Antibody Fv variants against holo-[acyl-carrier-protein] synthase from a Clostridiaceae bacterium

The target is holo-[acyl-carrier-protein] synthase, the enzyme that transfers the phosphopantetheine arm of coenzyme A to acyl carrier protein. The chain used here may be one domain of it.

Target sequence: MKVYTGTDIVQVSRIKNAIMTSKESFLDKVYTKKEQDYCNSKRAHMYESYAARFAVKEAVSKALGTGIGSDVGLLDVEVVNGERGKPNLILRGKAMELYNSLNIFSSDISISHTSENAIAFVVMIGE

The binder is an antibody Fv. HC marks its heavy-chain variable domain and LC its light-chain one; residues without either label belong to the target. Numbering runs sequentially along each chain as shown, so it is not an antibody numbering scheme.

Starting design, VH then VL: VH: DVQLQESGPGLVKPSQSLSLTCSVTGYSKSYIVVDSWIRQFPGNKLEWMGYIEEDGDIYFNPSLKSRFSITRDTSKNQFFLKLNSVTTEDTATYYCTRDLFARHKRYFWGQGTSVTVSS VL: DIQLTQTTSSLSASLGDRVTISCRASQDAEFHLNWYQQKPDGTVKLLIYYIDTLASGVPSRFTASGSGRDYSLAISNLEQEDIATYFCQQLLSYPETFGGGTKLEIK

This is the structural model for those sequences.
């Protein structure tokens, strides 16, 4: 049994500046439409929500051992929210292929943030 | 289209509680929604009272302190305002709103309901 | 609290004119600035969100701009249906706040 972990800390101001500078160009490259709708619905907490999802994408790439790139794309990693707002991880494309090739069968994520920083933690369990 | 209608008493006595219902009808699929109460005082000043997010998180105007509450009944497609310990300063037109997040932003306001606080 | 000031409370113009309505924030409202139209019957609709993005179904003769503390709504080719009061709103911080409104009348 192997354990894969990743963590990332993202400054909220970094994400806010990217959105204010590039707007839809940045958002569409990094976040799915579902992620954008959810984050935008957080109103005054919109940027914290975006930063947390960015941190998840980075943390997943670290857990898979690659970093963001051709093997784990930003849009391959999606956070969706269940009842009571619990974040759940969905992998697609090459990220899912890599996940399966490592014989990973379980994963979970945790998110926390302040007004200044967001952190994500990812745990994956393989055979 | 989505339609919102406020309902409740038009007259409330000081120190009592104001309860309003927003009934939502029309097209409402799997959109992420934010439901809000906004009031307009005599003289046209608008005041944001608070809202409830899709996941149930609630945010409200600190000026209302613990007097204001918002709740939702998704099975009836309704949401509610309760405002405790009203005074004549709470006399206003009360609007409910629904903000829909999907492919295109759509933000609907009710027609408003006039509430007078008087003895 | 972020206060929004619409210094012009009332504005009179002729059909076909172009008018500009100003909104000044007590601090940078950044990306979170909306505009609303309230008809004389009390009906309210969103015109502009995120400073300059037109809401669905709003005519292109409505435009908006701004940055920092200064924001504006412009209406070109005024029509009779534009008789209304116009409000700005900030959604950057709690409490969310509105400007005092600018009432537009047609001569």

Both the structures and the binding changes on this page are computed, not measured: each variant is compared by how a structure prediction model scores its interface.

The starting design sits on a mostly helical face of the target, centred on Asp37 to Tyr47, with a strand edge at Arg84 and Gly85 beside it. Positive charge dominates the middle. HC Glu53, HC Asp55 and HC Asp57 form salt bridges with Lys42, while HC Asp99 and LC Glu96 do the same with Arg43. Around these, HC Phe101 packs against Asp37, Asn40 and Ser41, HC Ile32 against Asp37 and Tyr38, HC Tyr51 and LC Leu91 against Arg43, and HC Tyr59 against His45. On the light-chain side, LC His32 lies on Met46 and Tyr47, LC Phe31 rests on Lys23, and LC Glu30 and LC Asp52 pair with Lys16 and Lys23. This design is the first reference.

One variant combines HC p.Tyr51Leu/p.Tyr59Phe/p.Phe101Leu with LC p.Leu91Tyr. In the reference, HC Tyr51 and LC Leu91 both pack on Arg43, HC Tyr59 on His45, and HC Phe101 on Asp37, Asn40 and Ser41. The variant is far inferior by the score, and the reference stays. The model no longer places the antibody with confidence, so there are no new contacts to read. Two aromatic rings are lost from the heavy chain, which may weaken its packing, but the four mutations cannot be separated.

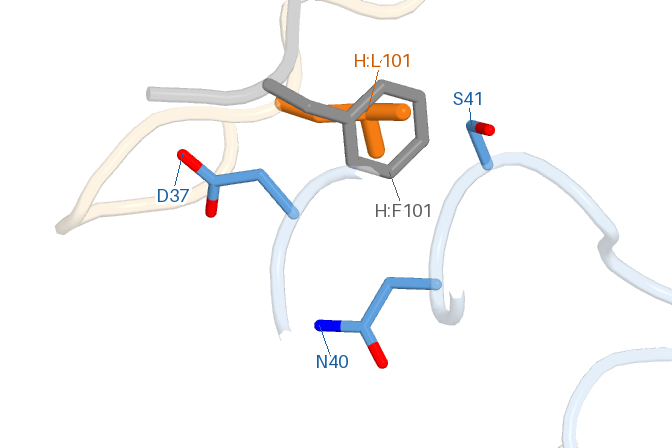
HC p.Phe101Leu with Asp37, Asn40 and Ser41: old side chain gray, new one orange, target residues blue. The close-ups each come from a single predicted structure, whose polar contacts are dashed; the text follows the consensus of the predictions, so the two can differ.

HC p.Phe101Asn/LC p.Leu92Met returns to the same heavy-chain position, where the phenylalanine covers Asp37, Asn40 and Ser41. LC Leu92 only grazes Ala44. The pair ranks lower than the reference, which is kept. HC Asn101 still reaches Asn40 and Ser41 but not Asp37, HC Asp55 loses its packing on Gly85, and LC Met92 makes the same faint contact as before. A likely reason is that asparagine, small and polar, offers less surface for packing than phenylalanine.

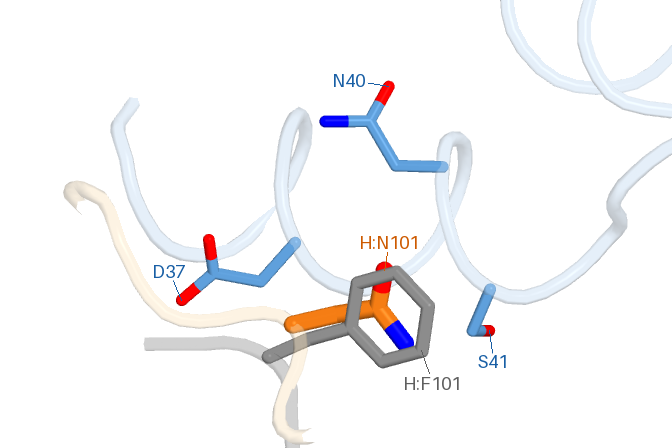
HC p.Phe101Asn, shown with Asp37, Asn40 and Ser41.

The variant HC p.Ser36Trp/p.Phe101His with LC p.His32Trp/p.Asp52Tyr changes both chains. HC Ser36 has only a marginal contact with Arg43; HC Phe101 has its usual three partners; LC His32 packs on Met46 and Tyr47; LC Asp52 holds a salt bridge with Lys23. The combination is computed to be highly unfavorable, and the reference is unchanged. No reliable placement remains from which to read contacts. The bulk of two added tryptophans may be hard to accommodate, though nothing here isolates them from the other two mutations.

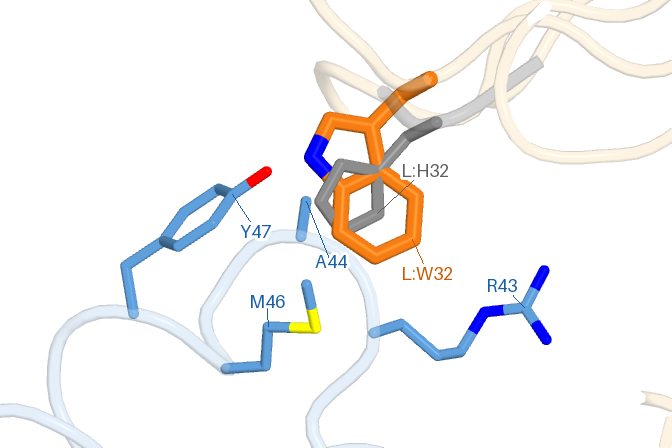
LC p.His32Trp, shown with Arg43, Ala44, Met46 and Tyr47.

HC p.Glu53Arg/p.Asp55Tyr alters two of the acids facing Lys42. HC Glu53 packs on that lysine and forms a salt bridge with it. HC Asp55 also forms a salt bridge with it, hydrogen-bonds to Tyr38 and packs on Gly85. By the score this variant is far inferior, so the reference remains. The predicted pose is too uncertain to give contacts. Charge offers a plausible reason: two negative side chains are gone, and an arginine now stands where an acid met a lysine.

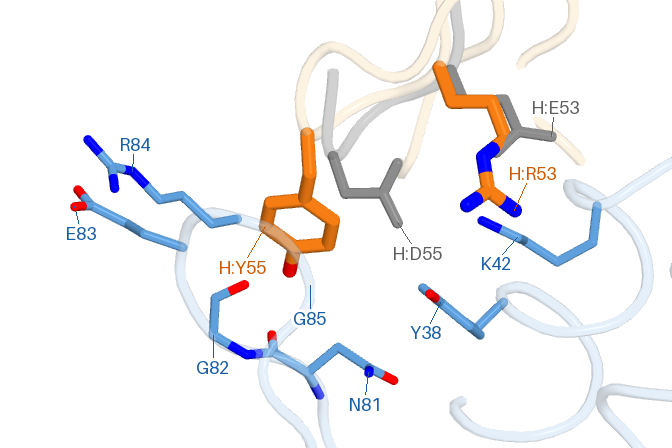
HC p.Asp55Tyr and HC p.Glu53Arg, the variant laid onto the reference's pose, with Tyr38, Lys42, Asn81, Gly82, Glu83, Arg84 and Gly85.

In HC p.Ile32Val/LC p.Thr53Lys, the heavy-chain mutation trims a side chain that packs on Asp37 and Tyr38, while LC Thr53 has no steady contact with the target. The variant is superior by the score and becomes the new reference, carrying both mutations forward. HC Val32 keeps Asp37 but gives up Tyr38. LC Lys53 forms a salt bridge with Glu24, and LC Phe31 now also packs on Met20. The new pairing of opposite charges is the likeliest gain, although the two mutations were not tried separately.

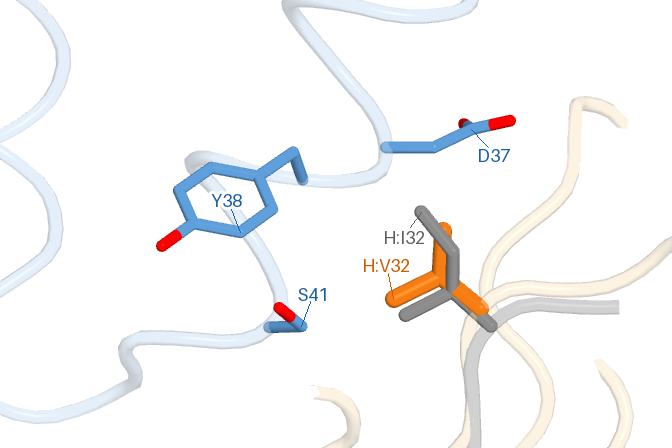
HC p.Ile32Val, shown with Asp37, Tyr38 and Ser41.

On that reference, another variant joins HC p.Ser36Thr/p.Tyr59Trp with LC p.His32Ser/p.Leu92Phe. HC Ser36 and LC Leu92 barely meet Arg43 and Ala44 respectively, HC Tyr59 packs on His45, and LC His32 packs on Met46 and Tyr47 with a hydrogen bond to Tyr47. The variant ranks lower, and the reference holds. HC Thr36 and HC Trp59 keep the old contacts, and LC Phe92 gains packing on Arg43 and Met46, but LC Ser32 has no steady contact at all. Losing the histidine's ring probably costs more than the new phenylalanine returns.

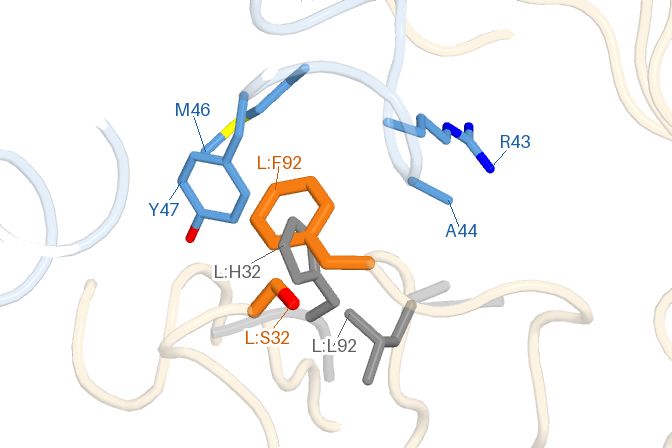
LC p.Leu92Phe and LC p.His32Ser, shown with Arg43, Ala44, Met46 and Tyr47.

HC p.Glu53Lys/p.Tyr59Leu revisits the acid that packs on Lys42 and pairs with it, together with the tyrosine that packs on His45. It is computed to be strongly unfavorable, leaving the reference in place. The model does not settle on a dependable pose. A lysine at HC 53 would face the target's own Lys42, and this like charge is a reasonable suspect, though the loss of the tyrosine ring came with it.

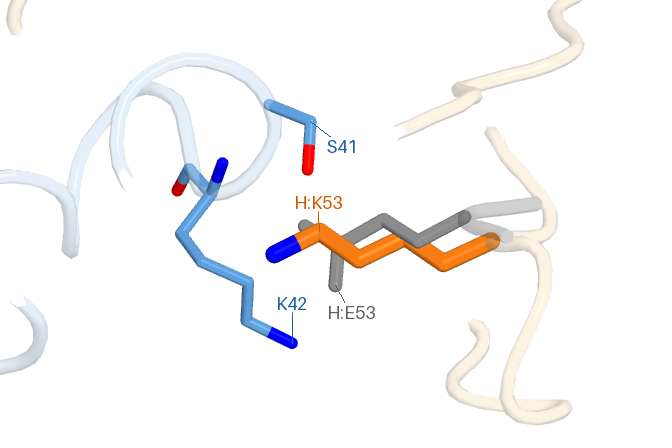
HC p.Glu53Lys, the variant laid onto the reference's pose, with Ser41 and Lys42.

HC p.Val32Tyr/LC p.Glu30Gln puts an aromatic ring where HC Val32 packs on Asp37, and removes the charge from LC Glu30, which forms a salt bridge with Lys16. The variant ranks much lower than the reference, which stays. Yet HC Tyr32 packs on both Asp37 and Tyr38, while LC Gln30 hydrogen-bonds to Lys16 and packs on Met20. The visible contacts do not explain so large a drop.

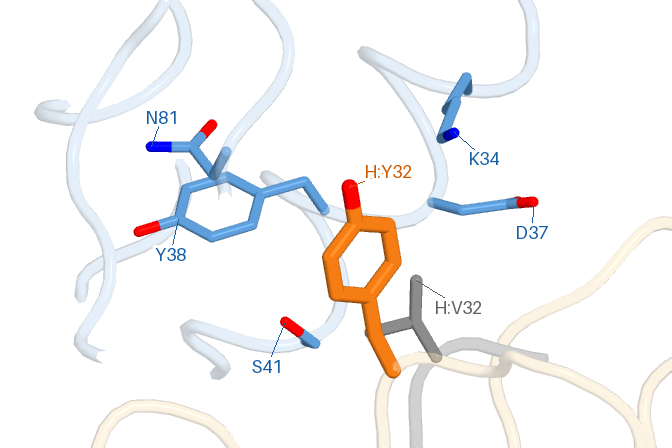
HC p.Val32Tyr, shown with Lys34, Asp37, Tyr38, Ser41 and Asn81.

HC p.Tyr107Asn/LC p.Glu96Asp pairs a residue that scarcely reaches Arg43 with one that forms a salt bridge to it. By the score the result is far inferior, and the reference is retained. LC Asp96 keeps the salt bridge, while HC Asn107 has no steady contact. The loss of the tyrosine ring may matter, but its contact was so faint that the size of the effect remains unexplained.

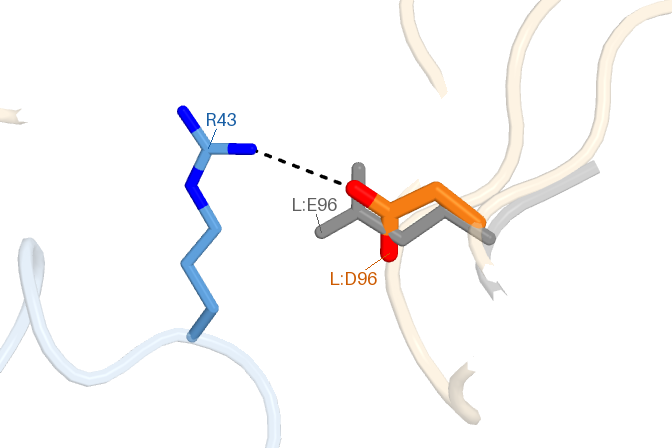
LC p.Glu96Asp, shown with Arg43.

HC p.Tyr51Phe/LC p.Leu91Pro affects two residues that both pack on Arg43. The variant is computed to be very unfavorable, so the reference does not change. HC Phe51 still packs on Arg43, and LC Phe31 adds Tyr47, but LC Pro91 only brushes Arg43 and Ala44. The lost leucine packing is the clearest difference, although removal of the tyrosine's hydroxyl could also contribute.

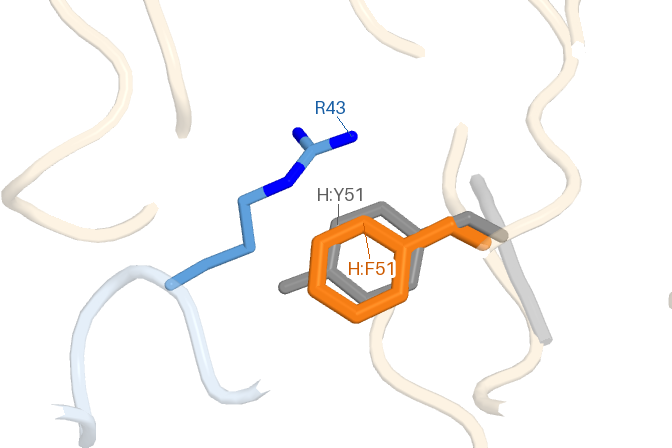
HC p.Tyr51Phe, shown with Arg43.

HC p.Phe101Pro/p.Arg103Lys again replaces the phenylalanine on Asp37, Asn40 and Ser41, along with an arginine that has no steady contact. This variant is inferior by the score, and the reference is kept. HC Pro101 holds Asn40 and Ser41 but loses Asp37, HC Lys103 lightly touches Asp37, and the salt bridge from LC Lys53 to Glu24 disappears. Proline's lack of an aromatic ring probably leaves the packing at HC 101 thinner.

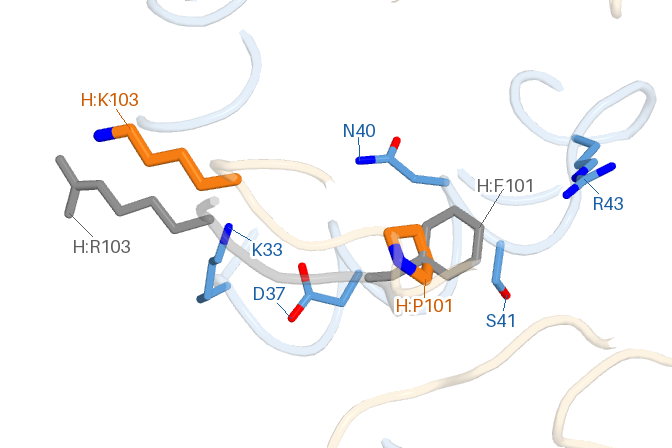
HC p.Phe101Pro and HC p.Arg103Lys, shown with Lys33, Asp37, Asn40, Ser41 and Arg43.

HC p.Phe101Tyr/p.Tyr107Glu keeps a ring at HC 101, over the same three residues, and places an acid at HC 107, where the tyrosine hardly meets Arg43. The variant ranks far lower, and the reference stands. Its pose is not predicted with confidence. An acid near Arg43 might be expected to help, so simple charge does not account for the result, and the pair leaves open which mutation is responsible.

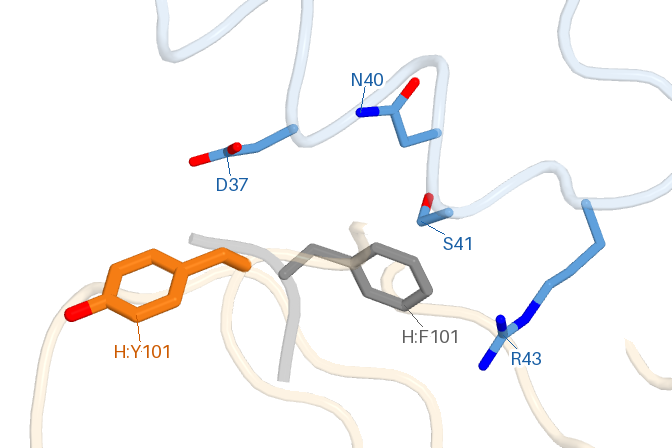
HC p.Phe101Tyr, shown with Asp37, Asn40, Ser41 and Arg43.

HC p.Glu53Asp/p.Phe101Tyr with LC p.Glu30Asn/p.Tyr94Leu brings the tyrosine back in other company. In the reference, HC Glu53 packs on and pairs with Lys42, HC Phe101 has its three packing partners, LC Glu30 forms a salt bridge with Lys16, and LC Tyr94 packs on Ala44. The variant is superior by the score and becomes the reference with all four mutations. HC Asp53 keeps the salt bridge, HC Tyr101 keeps all three partners and adds a hydrogen bond to Arg43, LC Asn30 exchanges Lys16 for packing on Met20, and LC Leu94 stays on Ala44. HC Val34 also gains packing on Arg43, and HC Asp55 on Tyr38. Tyrosine's mix of ring and polar group is a likely contributor, but the four changes share the result.

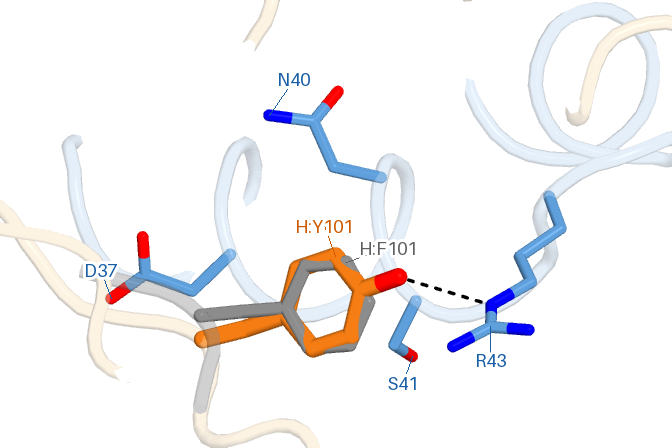
HC p.Phe101Tyr in this variant, shown with Asp37, Asn40, Ser41 and Arg43.

HC p.Arg103Lys/LC p.Leu92Asn starts from that design. HC Arg103 lies close to Lys33, a like charge, and LC Leu92 barely meets Ala44. The variant ranks higher and becomes the reference, with both mutations retained. HC Lys103 now lightly touches Asp37, and LC Asn92 still only grazes Ala44. Elsewhere LC Phe31 leaves Lys23 and packs on Leu27 and Asn40, while the LC His32 side chain hydrogen-bonds to the backbone of Asn40. Easing the repulsion near Lys33 may help, but the pair does not show which mutation matters.

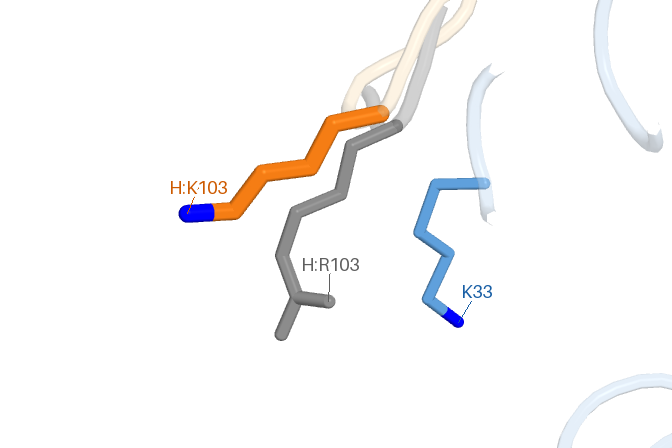
HC p.Arg103Lys, shown with Lys33.

This variant is the overall best, and by the score it is far superior to the starting design. It carries HC p.Ile32Val/p.Glu53Asp/p.Phe101Tyr/p.Arg103Lys and LC p.Glu30Asn/p.Thr53Lys/p.Leu92Asn/p.Tyr94Leu.

Final design, VH then VL: VH: DVQLQESGPGLVKPSQSLSLTCSVTGYSKSYVVVDSWIRQFPGNKLEWMGYIDEDGDIYFNPSLKSRFSITRDTSKNQFFLKLNSVTTEDTATYYCTRDLYAKHKRYFWGQGTSVTVSS VL: DIQLTQTTSSLSASLGDRVTISCRASQDANFHLNWYQQKPDGTVKLLIYYIDKLASGVPSRFTASGSGRDYSLAISNLEQEDIATYFCQQLNSLPETFGGGTKLEIK

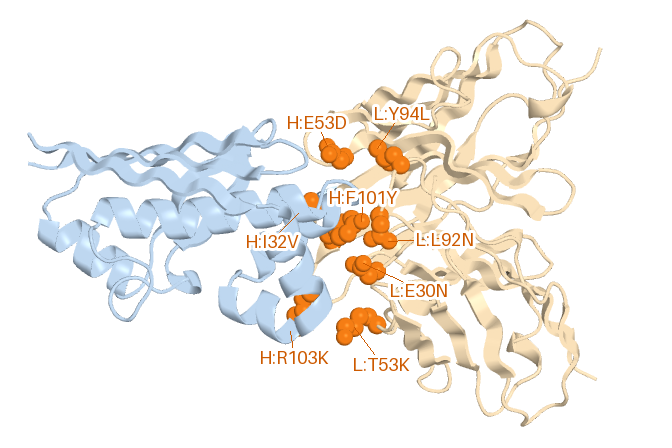
The whole final complex, target pale blue and binder pale orange, with side chains that differ from the start as orange spheres.

What the predictions favor is a binder that meets Lys42 and Arg43 with acids and surrounds them with well-packed side chains. HC 53, 55 and 57 suit acids facing Lys42; at HC 53 both glutamate and aspartate appear in references, while arginine and lysine appear only in far inferior variants, each with a second mutation. HC Asp99 and LC Glu96 serve Arg43, but the LC p.Glu96Asp variant shows that keeping a salt bridge does not guarantee a good score.

HC 101 favors an aromatic ring over Asp37, Asn40 and Ser41. Phenylalanine and tyrosine both occur in references, whereas leucine, asparagine, histidine and proline occur only in inferior variants. Tyrosine adds a hydrogen bond to Arg43 in the final design, yet it also failed to help beside HC p.Tyr107Glu, so its surroundings matter. HC Tyr51, HC Tyr59 and HC Tyr107 are best left alone, since every variant that changes them ranks lower, always with other mutations present. At HC 32, a compact aliphatic side chain is the safer choice than tyrosine.

On the light chain, LC Phe31 wants the greasy patch of Ile19, Leu27 and Met46, LC His32 belongs beside Asn40 and Met46, and LC Leu91 should keep its packing on Arg43. A lysine at LC 53 suits Glu24. LC 94 accepts tyrosine or leucine against Ala44, while the evidence at LC 92 and HC 103 is too entangled for a firm rule. Above all, avoid positive charge opposite Lys42 and the loss of aromatic packing at HC 101.